# Substitutions in a minibinder against Low temperature requirement C protein

The target is the bacterial Low temperature requirement C protein.

Target sequence: MKELVKELIQKRGVKIEDIAKLVFELQTKYLPITMDMCLEVVDSVLEKREVQNAVLTGICLDMAAEKGHMEEPLLSMLLTDEPLYGVDEILALSITNIYGSIAFTNYGYIDKTKMGIVGVINEHKNHQCNTFLDDLVSAIASAGCSKLAHNFVREQEGKSKKEREPD

Starting binder sequence: GMMEYYFENIIRFVEFMLDPEDPETKERMRKSEEAFEKFMNGEISLEEFRQIVLELFKNFEDIQDFINEMTDYMKEYEDDDNQ

All structures and binding outcomes here come from computation, and none has been measured.

## The first helix and the ends of the chain

Does the R12V mutant hold onto the target as well as the starting binder?

Prediction: No, it holds on far less well. In the binder's first helix, Arg12 hydrogen-bonds to the target's Asn106 and to the backbone of its Leu26, while lying against target Leu26 and Tyr109. Valine has neither the reach nor the polar tip to do this, which probably explains why the mutant has no reliable modelled position on the target. The starting binder remains the reference, the best design so far and the one on which the next mutant is built.

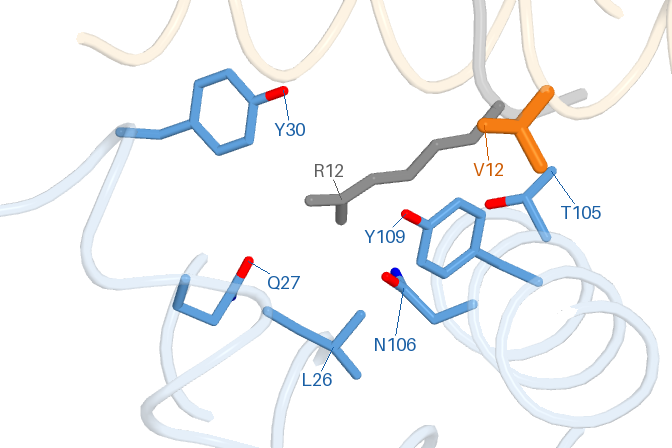
R12V near target Leu26, Asn106 and Tyr109, with the old side chain in gray, the new one in orange and the target's residues in blue. Throughout, dashed lines are the polar contacts of just the one model drawn; the text follows the consensus of the predictions, so the two can differ.

What's the binding verdict on G1Y?

Prediction: Unfavorable, with much weaker binding. Gly1, in the loop that opens the binder, makes a backbone-to-backbone hydrogen bond with target Tyr30. Tyrosine rests against target Pro32 and Phe152 instead, and the neighboring binder residue, Met2, loses touch with target Leu31. The large ring seems to shift the start of the chain, at a cost its new contacts do not repay. Gly1 stays.

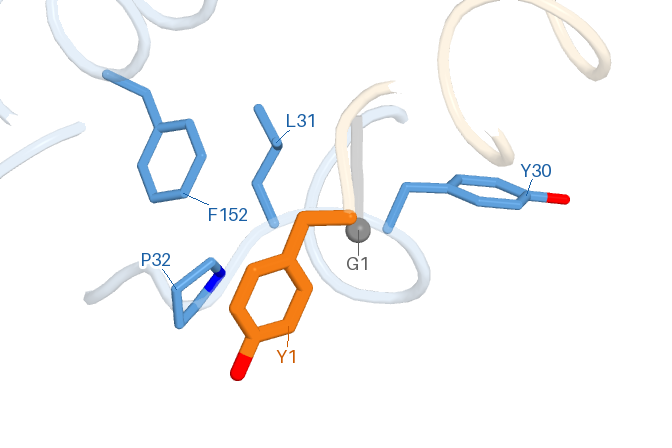
G1Y beside target Tyr30, Leu31, Pro32 and Phe152.

Does the G1I/Y77E mutant bind the target more tightly than the reference?

Prediction: No; binding is much weaker. Like tyrosine, isoleucine at binder position 1 meets target Phe152 and gives up the backbone bond to target Tyr30. In the binder's fourth helix, Tyr77 leans on target Val153, which the charged glutamate only grazes. Either loss could matter, and this mutant cannot separate them. Neither substitution is kept.

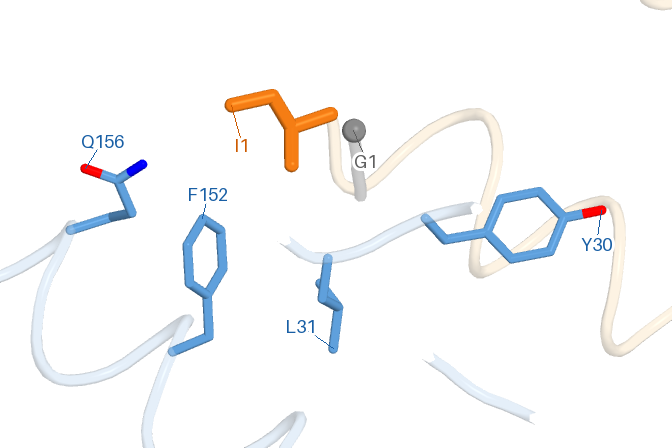
G1I with target Tyr30, Leu31, Phe152 and Gln156.

What consequence does N9F/D80K have for binding?

Prediction: Binding becomes much weaker. Binder Asn9 touches target Ile102 and hydrogen-bonds to target Asn106, while binder Asp80, in the fourth helix, sits near the like charge of target Glu157. Lysine might be expected to ease that repulsion, but phenylalanine may be too bulky for position 9. The mutant yields no dependable bound structure, so this reading is tentative. The reference is unchanged.

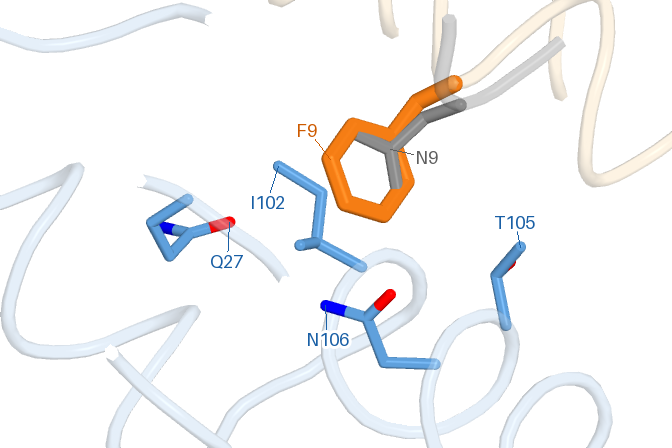
N9F among target Gln27, Ile102, Thr105 and Asn106.

What is the impact of N9D/R12M on binding strength?

Prediction: Binding strength drops sharply. In the reference, binder Asn9 and Arg12 both hydrogen-bond to target Asn106. Aspartate would put a charge beside the target's nonpolar Ile102, and methionine keeps much of arginine's length without its hydrogen-bond donors. The mutant cannot be placed on the target with confidence. Losing Arg12 may be enough, given R12V, though the aspartate could contribute. Both substitutions are dropped.

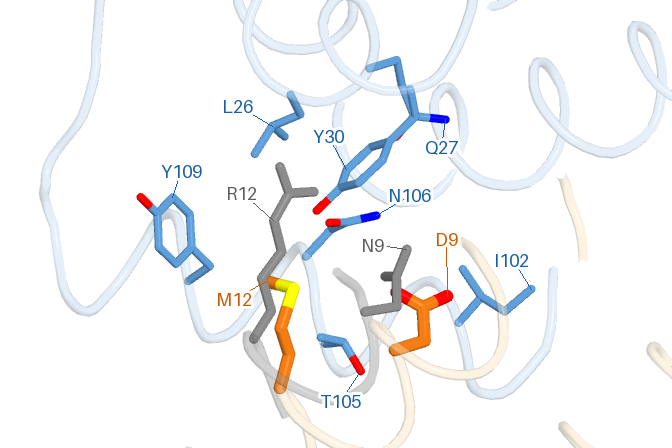
N9D/R12M with target Leu26, Ile102, Asn106 and Tyr109.

Is M2W deleterious to binding?

Prediction: Yes, it is deleterious. Binder Met2 fits against a nonpolar patch formed by target Leu31, Phe152 and Val153. Tryptophan keeps the first two and trades Val153 for target Ala149. Farther along the helix, binder Tyr5 gains target Leu31 but loses target Ile102 and Ala149, and binder Asn9 also parts from Ile102. The rigid ring appears to disturb a fit that flexible methionine allows, and Met2 is retained.

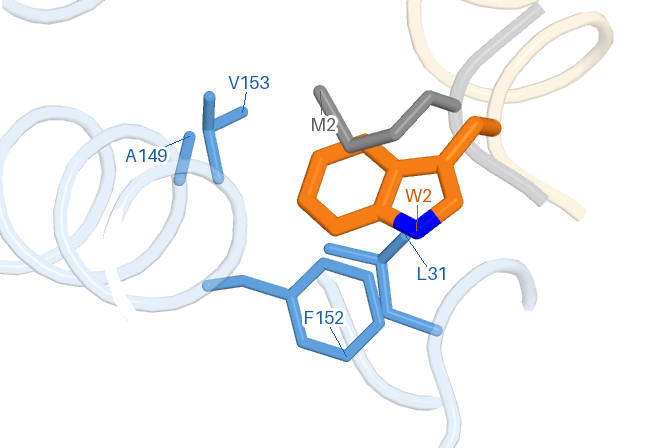
M2W against target Leu31, Ala149, Phe152 and Val153.

## Along the first and fourth helices

Does the F16I mutant hold onto the target as well as the reference?

Prediction: Yes, and even better. Phe16, near the end of the binder's first helix, contacts target Phe104 and Gly108. Isoleucine stays over Gly108, leaves Phe104 and picks up target Thr105 and Tyr109. Because glycine has no side chain, it leaves a hollow on a helix surface, and a compact branched residue may settle there better than a flat ring. The F16I mutant becomes the reference.

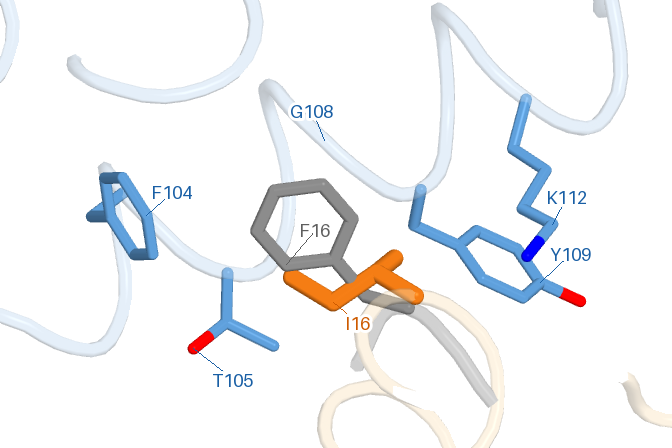
F16I with target Phe104, Thr105, Gly108 and Tyr109.

What's the binding verdict on F13I/Y73W?

Prediction: Unfavorable, with weaker binding. Isoleucine at binder position 13 meets target Phe104 and Thr105, just as phenylalanine does. In the fourth helix, binder Tyr73 rests on target Ile102, whereas tryptophan finds no lasting contact. Binder Asn9 also loses Ile102, although binder Tyr5 gains a hydrogen bond to target Asn106. Poorer coverage of Ile102 is a plausible cause, but the smaller side chain at position 13 may share responsibility. Neither substitution goes forward.

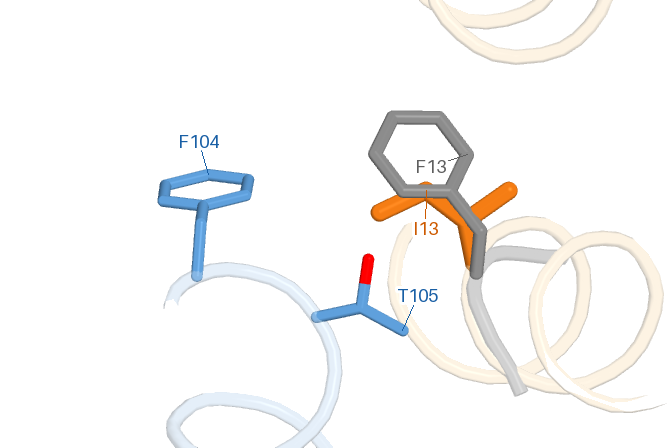
F13I beside target Phe104 and Thr105.

Does the N9L/D80I mutant bind more tightly than the reference?

Prediction: Yes, it binds more tightly. Leucine at binder position 9 gives target Ile102 a nonpolar partner. It cannot hydrogen-bond to target Asn106 as asparagine does, but binder Tyr5 takes up a bond to that residue. At binder position 80, isoleucine removes the negative charge near target Glu157, lies against that glutamate and makes a backbone hydrogen bond with target Arg164.

Elsewhere, binder Tyr77 gains target Gln156, binder Tyr5 loses target Ala149, and binder Tyr6 and Met70 lose target Ile102. Relief of charge repulsion and a better nonpolar match may both outweigh these losses, but neither substitution is tested alone. Both join F16I in the reference.

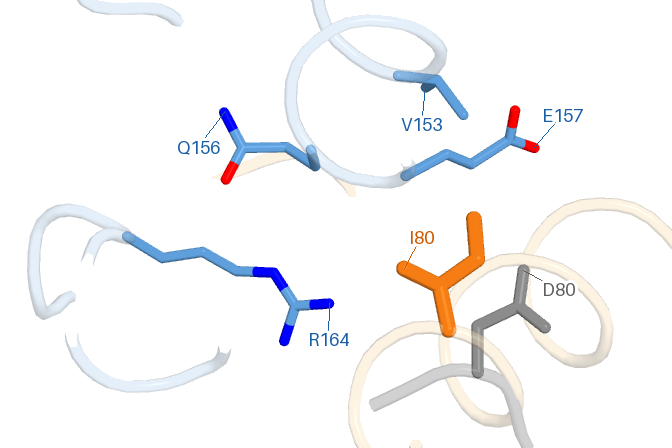
D80I near target Val153, Gln156, Glu157 and Arg164.

What consequence does E15L have for binding?

Prediction: Binding becomes far weaker. Glu15, late in the binder's first helix, has a backbone hydrogen bond with target Lys112. With leucine there, the binder's placement on the target becomes uncertain. The contacts do not explain this, since a backbone bond could in principle survive a change of side chain. The substitution is set aside.

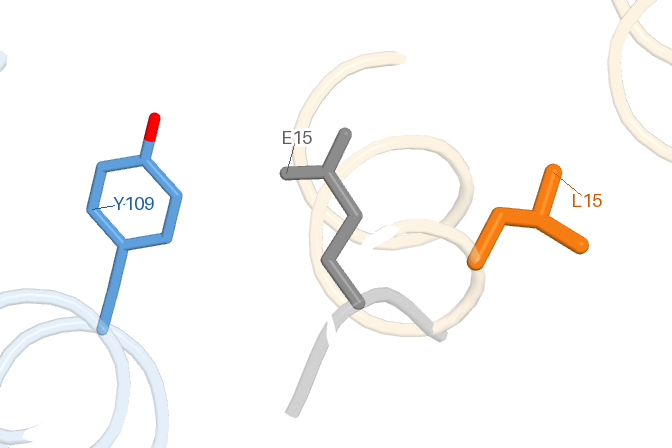
E15L laid onto the earlier design's pose, beside target Tyr109.

How does F13Y affect binding strength?

Prediction: Binding strength is essentially unaffected. In the current reference, binder Phe13 sits against target Thr105, and tyrosine does the same. The ring is preserved and the added hydroxyl makes no hydrogen bond to the target, so there seems to be little to gain or lose. The reference keeps Phe13.

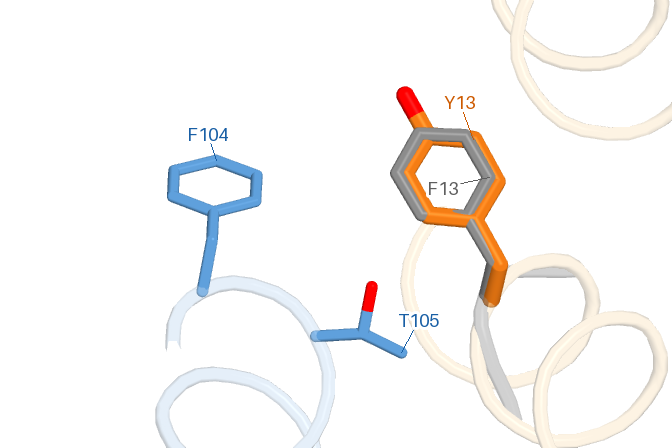
F13Y next to target Phe104 and Thr105.

Is E8F/I80H deleterious to binding?

Prediction: Yes, strongly so. Glu8, in the binder's first helix, both touches and hydrogen-bonds to target Tyr30, and phenylalanine preserves only the touch. Histidine at binder position 80 stays against target Glu157 but lacks the backbone bond with target Arg164. Binder Tyr5 regains target Ala149. The missing hydrogen bonds or the fit of the new rings could account for the decline, and the share of each substitution is unknown. Neither is adopted.

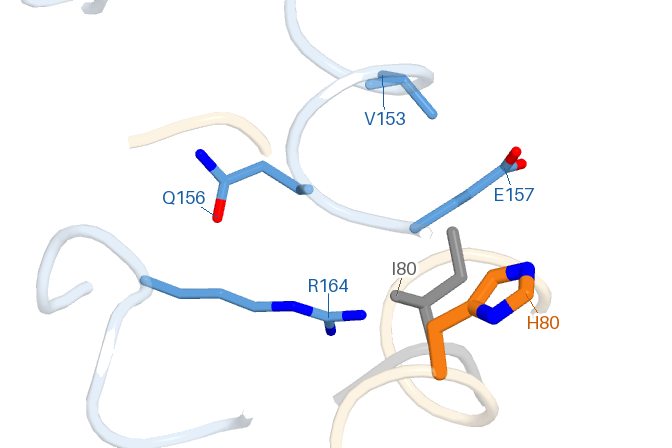
I80H with target Val153, Gln156, Glu157 and Arg164.

## Around target Tyr30 and Tyr109

Does the G1S/E15I mutant hold onto the target as well as the reference?

Prediction: Yes, and better still. Serine at binder position 1 preserves the backbone bond to target Tyr30 that the larger tyrosine and isoleucine lose. Isoleucine at binder position 15 keeps the backbone bond with target Lys112 and adds contact with target Tyr109.

That added packing may help, but nonpolar character alone cannot be the reason, because E15L fares so poorly. Isoleucine's different branching, the accompanying serine, or both could make the difference. The pair is carried into the reference.

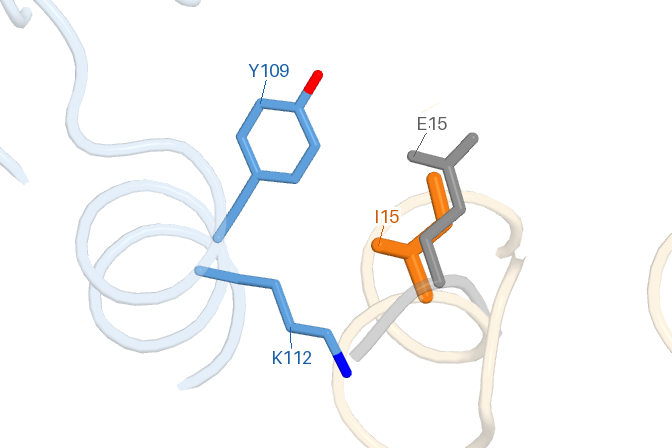
E15I beside target Tyr109 and Lys112.

What's the binding verdict on E8I/F13R?

Prediction: Indifferent, with no real change. Isoleucine at binder position 8 remains against target Tyr30 without glutamate's hydrogen bond. Arginine at binder position 13 covers target Phe104 and Thr105, as phenylalanine does in this reference, and adds a hydrogen bond to Thr105. Binder Tyr5 gains target Ala149, binder Met70 and Tyr73 reach target Ile102, and binder Glu4 loses target Tyr30. The gains and losses may cancel, or each may be small. The reference stays as it is.

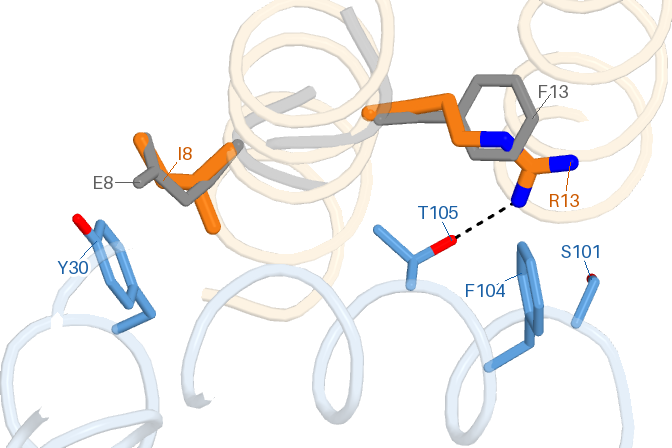
E8I/F13R with target Tyr30, Ser101, Phe104 and Thr105.

Does the R12H mutant bind more tightly than the reference?

Prediction: No; binding is far weaker. Histidine at binder position 12 still meets target Tyr109, but arginine's contact with target Leu26 is gone, along with its hydrogen bonds to the Leu26 backbone and target Asn106. Although histidine is polar, it is probably too short to reach these partners. Taken with the valine and methionine mutants, this suggests that the site needs both length and a hydrogen-bonding tip. Arg12 stays.

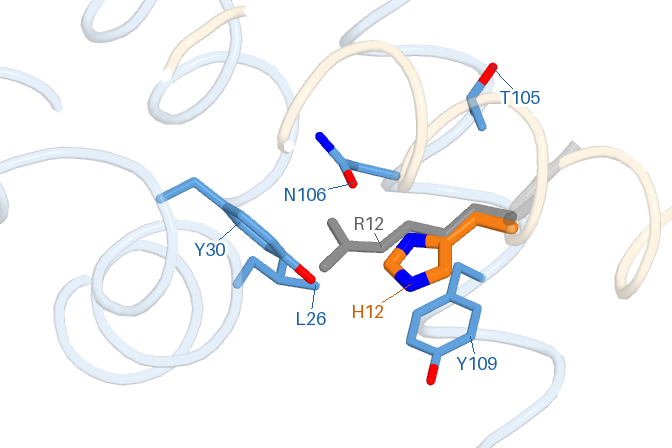
R12H among target Leu26, Tyr30, Asn106 and Tyr109.

## The whole interface

The best design overall carries G1S/N9L/E15I/F16I/D80I. It is predicted to bind far better than the starting binder, and its interface is modelled with confidence.

Final binder sequence: SMMEYYFELIIRFVIIMLDPEDPETKERMRKSEEAFEKFMNGEISLEEFRQIVLELFKNFEDIQDFINEMTDYMKEYEDIDNQ

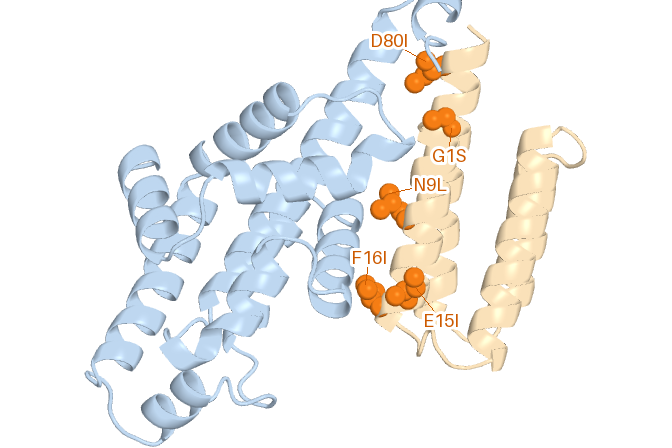
The final complex, with the target in pale blue, the binder in pale orange and the side chains that differ from the start as orange spheres.

What does this target want from a binder?

The predictions favor an interface carried mainly by the binder's first helix, with Arg12 linking target Leu26, Asn106 and Tyr109. At the start of the chain, they favor a small residue, glycine or serine, that keeps the backbone bond to target Tyr30, followed by a flexible methionine on target Leu31, Phe152 and Val153. The best design also has binder Tyr5 hydrogen-bonded to target Gln27 and Asn106, and binder Glu8 to target Tyr30.

Around these polar contacts, the predictions favor medium-sized aliphatic side chains. Binder Ile16, over target Gly108 and Tyr109, is the clearest case because it is tested alone. Binder Leu9 on target Ile102, binder Ile15 on target Tyr109 and an uncharged binder Ile80 by target Gln156 and Glu157 each have support only as part of a pair. Binder position 13 is more permissive, accepting tyrosine or, alongside E8I, arginine. The fourth helix completes the surface, with binder Phe66 and Glu69 at target Ser101 and binder Tyr77 at target Gln156.

The predictions argue against replacing binder Arg12, and against bulky residues at position 1, tryptophan at position 2 and leucine at position 15. They also disfavor the mutants with new rings at binder positions 8, 9, 73 and 80, though none of those substitutions is tested alone.